# Mutating an antibody Fv against ribosomal protein S1

The target is 30S ribosomal protein S1 from Bacteroidota, possibly a single domain of it: MVGFELTINEKKISATLAKGVVSIILTKVTNETTDSIDLNFGGLDLTKDENIQWYDNKLNVGDEILIKVKEIDVNTKPIEAKKKNIEEVNKEKIKTYNRLKKELEEEGLL

The starting binder is an antibody Fv with heavy and light variable domains: VH: QVQLVQSGAEVKKPGASVKVSCKASGYTLDNYNINWVRQAPGQGLEWMGEISLSRGNTYYDEKFQGRVTMTRDTSISTAYMELSRLRSDDTAVYYCARLDIIGNEYRQYWGQGTTVTVSS VL: DIQMTQSPSFLSASVGDRVTITCRASQSVDDFLAWYQQKPEKAPKRLIYKASNLLSGVPSRFSGSGSGTEFTLTISSLQPEDFATYYCQQTTAIPETFGQGTKLEIK

Predicted starting complex, target first:
Amino acid sequence: MVGFELTINEKKISATLAKGVVSIILTKVTNETTDSIDLNFGGLDLTKDENIQWYDNKLNVGDEILIKVKEIDVNTKPIEAKKKNIEEVNKEKIKTYNRLKKELEEEGLL
Amino acid sequence: QVQLVQSGAEVKKPGASVKVSCKASGYTLDNYNINWVRQAPGQGLEWMGEISLSRGNTYYDEKFQGRVTMTRDTSISTAYMELSRLRSDDTAVYYCARLDIIGNEYRQYWGQGTTVTVSS
Amino acid sequence: DIQMTQSPSFLSASVGDRVTITCRASQSVDDFLAWYQQKPEKAPKRLIYKASNLLSGVPSRFSGSGSGTEFTLTISSLQPEDFATYYCQQTTAIPETFGQGTKLEIK
């Protein structure tokens, strides 16, 4: 089943899901308190209703990343698999509502 | 220059816990992982797990799952390995290591080892 | 878990000899294979990473080769300081298993 194979330096991490999302995200953050490059390999398993994390770390200058789209036989063991929690979901919804409300107010649309 | 210094030898009874520290000195990188490797007397090397110093993410060998906890304190550049419910076959030297790859250059730093003796 | 099997377990050789140690993986590890040297009562020292890449400061008489399931460490002209135990390790999968070791004694 097609998925991703991530090579980071001398480590290899592979994952696919029958139903859900598999993503590799590389982010550079620079602000007053943070200056980092972050690599995350995660997913949402819709069969198990779980958020999954296979890799999460900051990167150093000189780190090498290779991503292949390929047939994945066996998933790498995740470092975290969490069921959704309804209170956490509702908190996130409330945060989104408040952010959007504030944005619309600042733009004069409400 | 980076140097890893581990806590001193420990003698424990079966059923107790041990916590070994591994302090990094010198500054070379913003992020690195600490590997923990042990070696029983007269035996080979055994990989136990790894912790990201910056993130705290841990990767354990399942044979230690439930008994090993790896932690860190970034304010003092120190990693810890705690092994609980000790058995006599946990008697070993415990090493911490940084094994960094920076571009095509490879660097390694090893602690001096911590002897843990488990005897009744 | 990926099993790593070294051969021979024990090797006796003379200074100047060419020495070869083999390491077999129970499944493919591509080239994510490291070699270590350990002298008595010392921490291990990594010599090679990714099958064939020599670490800085490691003498050029050491070389590694192989991919997939079969790997070799070669010492082209054995020196007295090479008397040690050697380990392979795969780094492709957790747990990052070691071979059982090869003890090299000098005649």

Numbering runs sequentially along each chain. The site spans strands and loops, mainly target N9 to K12 and D56 to E64. The light chain faces the first stretch, while the heavy chain covers the second and reaches target E10, K11, D38 and I79.

All structures and binding effects here are computed, not measured. Each trial mutates the reference, the best design so far.

## Trial 1: heavy N57Y and light T92E

Is N to Y at heavy position 57, with T to E at light position 92, bad news for binding? Yes, predicted binding suffers, and the reference stays.

Heavy N57, in CDR-H2, hydrogen bonds to the backbone of target D56 and rests against target I79. Light T92, in CDR-L3, grazes target K12. The variant cannot be placed reliably, so its contacts are unknown and neither mutation can be singled out.

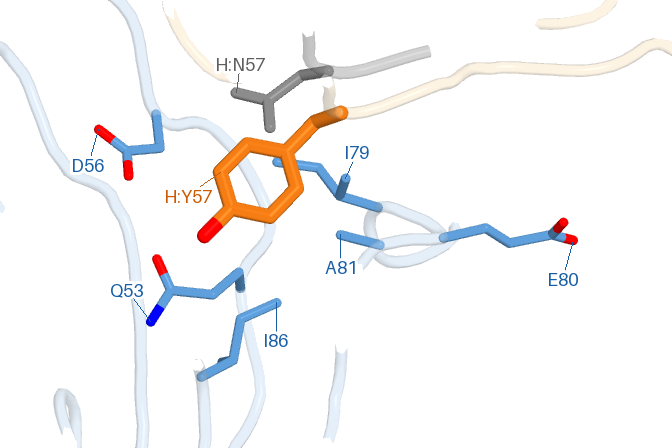
Heavy N57Y near target D56 and I79, with the old side chain gray, the new one orange and target residues blue. These views use one predicted model apiece and draw its polar contacts as dashes; the text goes by what most predictions agree on, which may be fewer bonds.

## Trial 2: heavy D30E

Could D to E at heavy position 30 weaken the interaction? Unlikely; it is predicted to stay similar.

This CDR-H1 residue trades a glancing contact with target N60 for one with target D35. It seems too peripheral for the acid's length to matter, and the reference is unchanged.

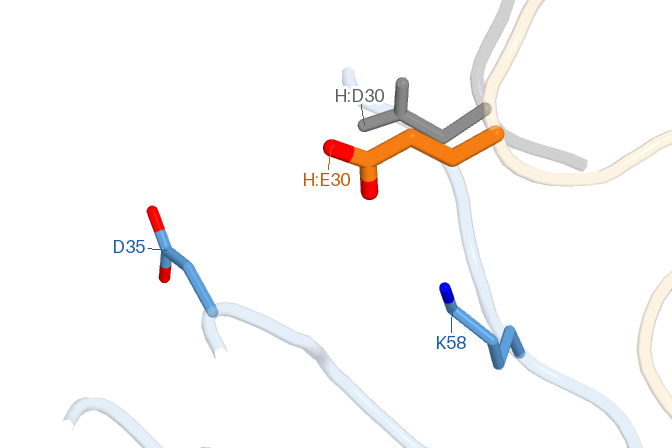
Heavy D30E with target D35 and K58.

## Trial 3: heavy S52N

Would you agree that S to N at heavy position 52 makes a better binder? Disagree; predicted binding is about equal, so serine stays.

Either side chain hydrogen bonds from CDR-H2 to target N57, which may explain the tie. Heavy N33 and S54 lose their bonds to that residue, and heavy Y106 its bond to target E10, at no evident cost.

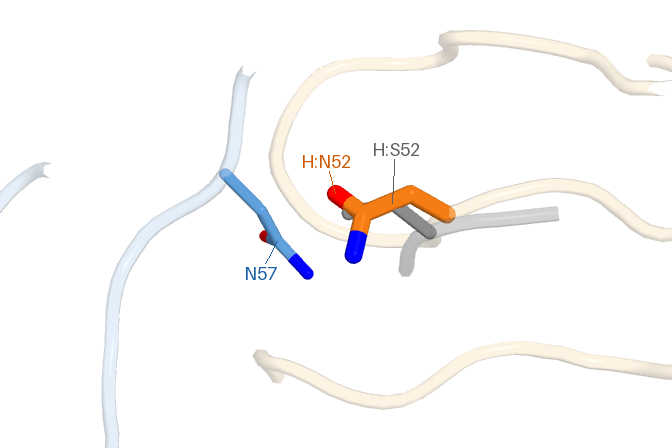
Heavy S52N with target N57.

## Trial 4: light F32L

Does F to L at light position 32 impair binding? No, it greatly improves predicted binding, and this variant becomes the reference.

In CDR-L1, phenylalanine lies against target T7, E10 and K12, while leucine keeps only E10. Light K50 now meets target N9 and hydrogen bonds to its backbone, although light D30 comes near the like-charged target E5. Removing the bulky ring may let neighbouring loops settle better.

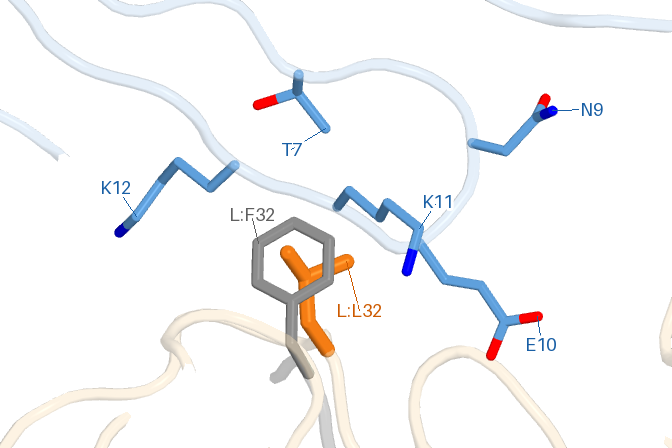
Light F32L with target T7 and N9 to K12.

## Trial 5: heavy N104G and light I94N

Up, down or flat: where does binding go with N to G at heavy position 104 and I to N at light position 94? Up, by prediction, and both mutations join the reference.

Heavy 104, in CDR-H3, skims target G62 as asparagine, and target V61 and G62 as glycine. Light 94, in CDR-L3, goes from no stable contact to brushing target K11. Heavy N31 and Y32 gain contacts with target N60, while heavy G103 loses its backbone bond to target V61. The benefit may be indirect, and neither mutation can claim it alone.

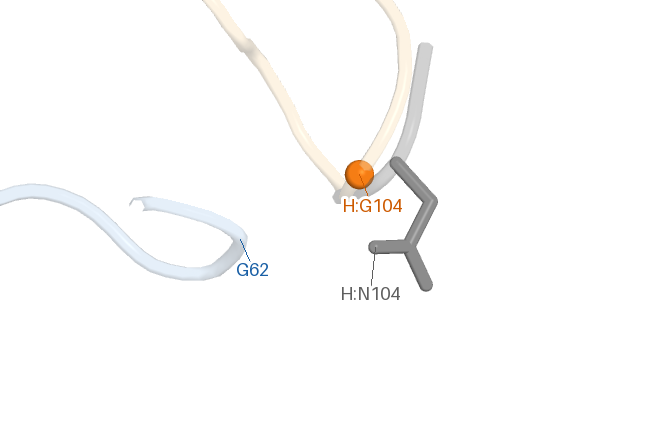
Heavy N104G near target G62, with the old binder laid onto the new pose.

## Trial 6: light L32N and K50G

Is L to N at light position 32, with K to G at light position 50, deleterious? Yes, severely so in the prediction, and both are dropped.

Light L32 touches target E10 and K11. Light K50, in CDR-L2, lies along target N9 and E10, bonds to the N9 backbone and forms a salt bridge with target E64. Glycine has no side chain to do this work, but the variant's placement is too uncertain to show what changes.

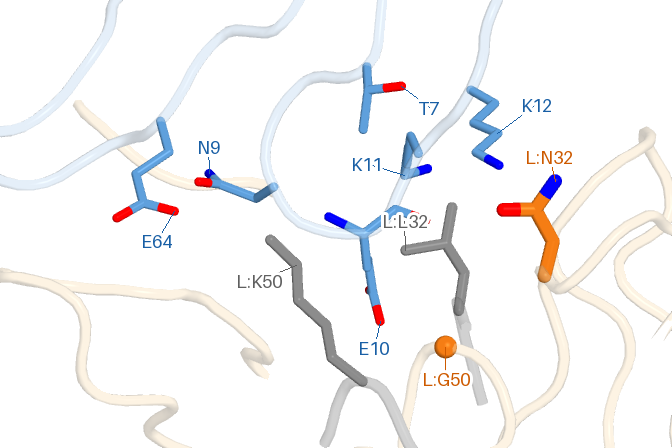
Light L32N and K50G with target N9 to K12 and E64.

## Trial 7: light K50L

Is K to L at light position 50 bad news on its own? Yes, predicted binding suffers badly, so lysine stays.

Leucine still touches target E10 but loses the bond to target N9 and the salt bridge to target E64. This isolated mutation suggests that lysine's charged tip matters, and that hydrocarbon alone cannot replace it.

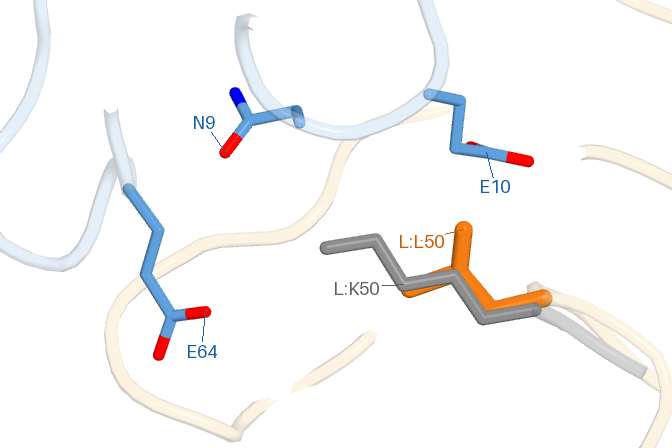
Light K50L with target N9, E10 and E64.

## Trial 8: light T91H

Could T to H at light position 91 weaken the interaction? Yes, it is predicted to, and the reference holds.

This CDR-L3 threonine sits against target E10 and hydrogen bonds to its backbone. Histidine keeps the contact without the bond, perhaps because a ring cannot match the small hydroxyl's geometry.

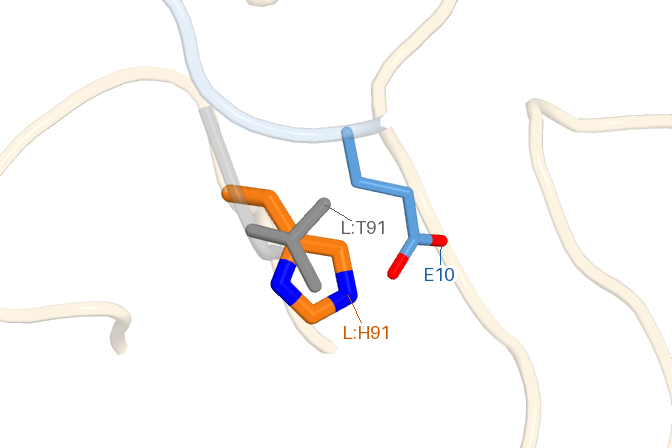
Light T91H with target E10.

## Trial 9: heavy Y59I

Y to I at heavy position 59 beats the reference: agree or disagree? Disagree; computed binding is about equal, and tyrosine remains.

Both residues lean from CDR-H2 onto target I79, so nonpolar contact seems to serve with or without a ring.

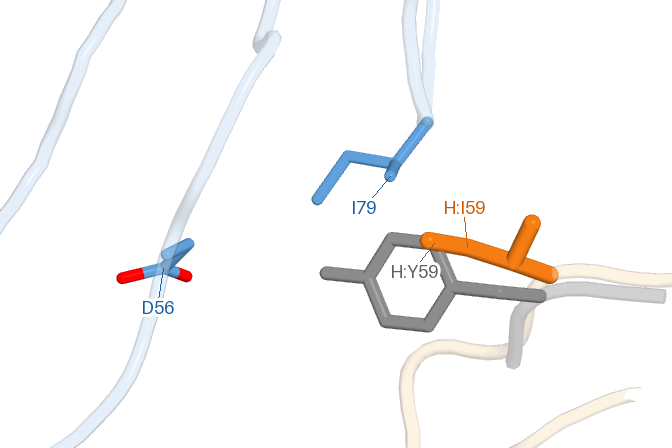
Heavy Y59I with target D56 and I79.

## Trial 10: heavy N31D and light T92R

Does N to D at heavy position 31, with T to R at light position 92, impair binding? Yes, modelled binding is impaired, and neither is kept.

In CDR-H1, aspartate gains a salt bridge to target K58 but loses asparagine's side-chain bond to target N60. Light R92 loses threonine's backbone bond to target K12 and brings positive charge beside that lysine. Either change could account for the decline.

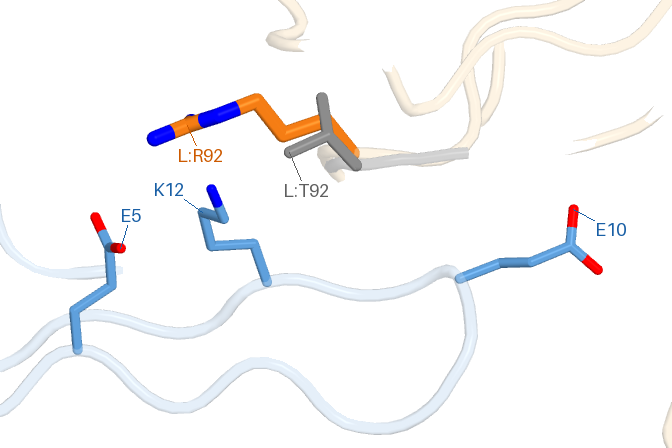
Light T92R with target E5, E10 and K12.

## Trial 11: light T92A

Up, down or flat: what does T to A at light position 92 do to binding? Flat, by prediction, so the reference stands.

Alanine preserves the backbone-to-backbone hydrogen bond with target K12. That bond uses no side-chain atoms, which probably makes threonine's hydroxyl dispensable.

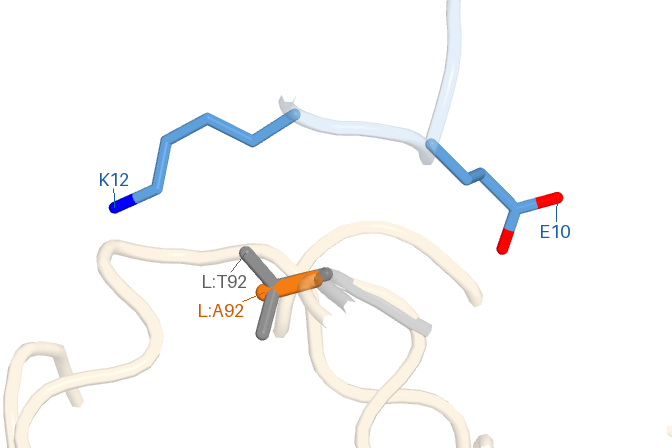
Light T92A with target E10 and K12.

## Trial 12: heavy S52K and light T91K

Is S to K at heavy position 52, with T to K at light position 91, deleterious? Yes, predicted binding falls steeply, and both are discarded.

The lysines still touch target N57 and E10 respectively, but the original hydrogen bonds vanish, as does the one from heavy N33 to target N57. Long side chains may fit poorly in these polar spots, though each mutation's share is unknown.

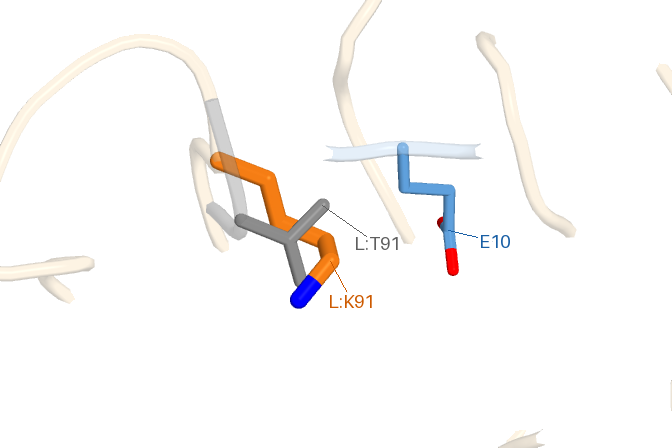
Light T91K with target E10.

## Trial 13: heavy Q108Y

Is Q to Y at heavy position 108 bad news? No, good news: predicted binding rises, making this the reference.

Neither residue at this CDR-H3 position touches the target consistently, so direct contacts do not explain the gain. Elsewhere, heavy N31 gains a bond to the backbone of target L59 and heavy L99 meets target E10, while heavy E62 loses its salt bridge to target K77. Tyrosine may shift how the loops sit.

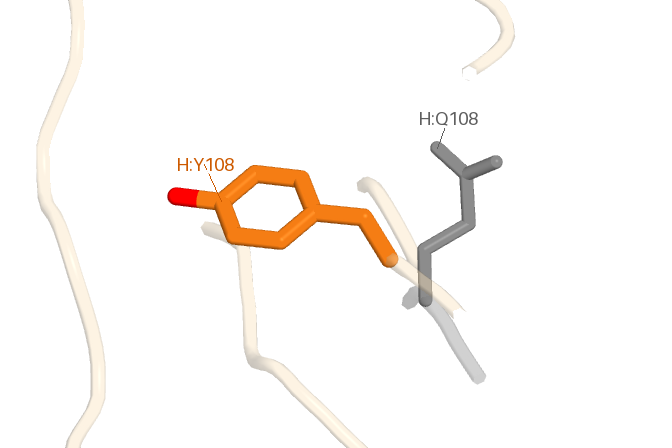
Heavy Q108Y, with no target residue close enough to draw.

## Trial 14: heavy N31E and L99K

Could N to E at heavy position 31, with L to K at heavy position 99, weaken the interaction? Yes, weaker binding is expected, and the reference stays.

In CDR-H3, lysine keeps leucine's contact with target E10 and adds a salt bridge. Heavy E31, however, loses asparagine's side-chain bonds to target N60 and the L59 backbone. Glutamate lacks the amide's hydrogen bond donor, a plausible cause that this pairing cannot isolate.

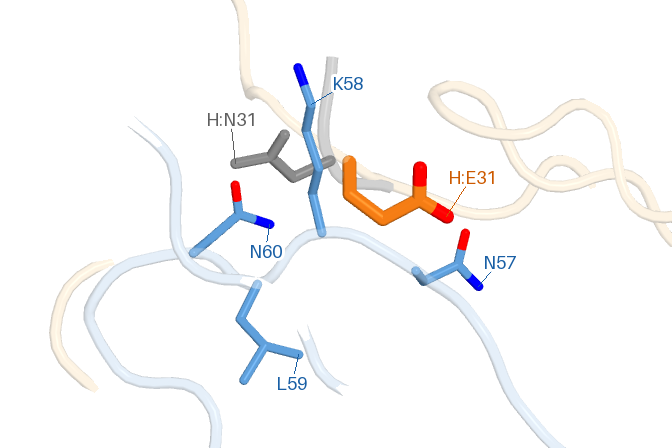
Heavy N31E with target N57 to N60.

## Trial 15: light L32D

L to D at light position 32 gives a better binder: agree or disagree? Disagree; predicted binding is about equal, and leucine is retained.

In this reference, leucine touches target E10, K11 and K12. Aspartate keeps the E10 contact and forms a salt bridge with K12, which may offset the lost packing.

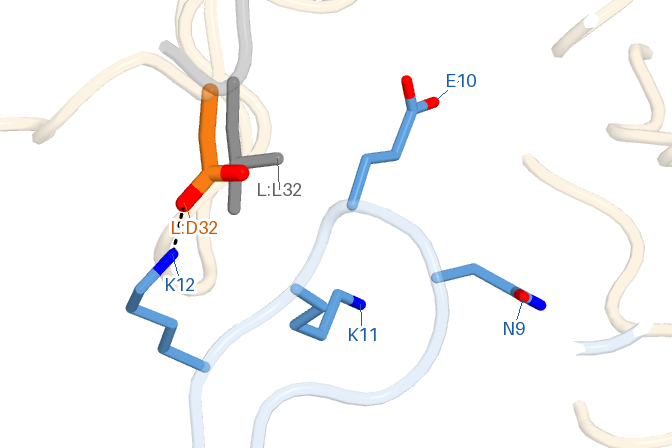
Light L32D with target N9 to K12.

## The final design

The top-ranked variant carries light F32L and I94N with heavy N104G and Q108Y, and is predicted to bind far better than the start, with a confidently modelled interface.

Its sequence is: VH: QVQLVQSGAEVKKPGASVKVSCKASGYTLDNYNINWVRQAPGQGLEWMGEISLSRGNTYYDEKFQGRVTMTRDTSISTAYMELSRLRSDDTAVYYCARLDIIGGEYRYYWGQGTTVTVSS VL: DIQMTQSPSFLSASVGDRVTITCRASQSVDDLLAWYQQKPEKAPKRLIYKASNLLSGVPSRFSGSGSGTEFTLTISSLQPEDFATYYCQQTTANPETFGQGTKLEIK

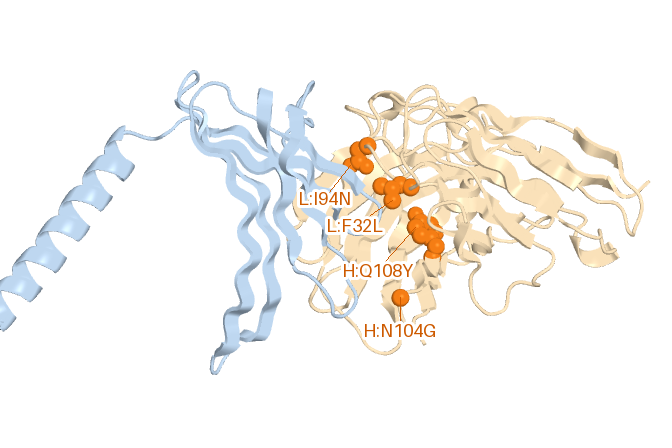
The whole final complex, with the target pale blue, the binder pale orange and side chains that differ from the start as orange spheres.

## What this target wants from a binder

Around target N9 to K12, the predictions favor lysine at light 50, able to reach target N9 and E64, and threonine at light 91, bonding to the target E10 backbone. At light 32, leucine or aspartate is preferred to bulky phenylalanine. Charge pairing surrounds these positions, though no trial tests it: light R46 meets target E10, while heavy E50 and light E96 meet target K11.

Along target D56 to N60, the predictions favor compact, neutral hydrogen bonders: serine or asparagine at heavy 52 and, judging only from paired mutations, asparagine at heavy 31 and 57. Heavy R55 adds salt bridges to target D38 and D56. Away from the main contacts, tyrosine at heavy 108 is favored, as is heavy G104 together with light N94.

Heavy 30, heavy 59 and light 92 tolerate modest changes. The predictions argue against trading hydrogen bonds for bulk, and against assuming that a new salt bridge will repay their loss.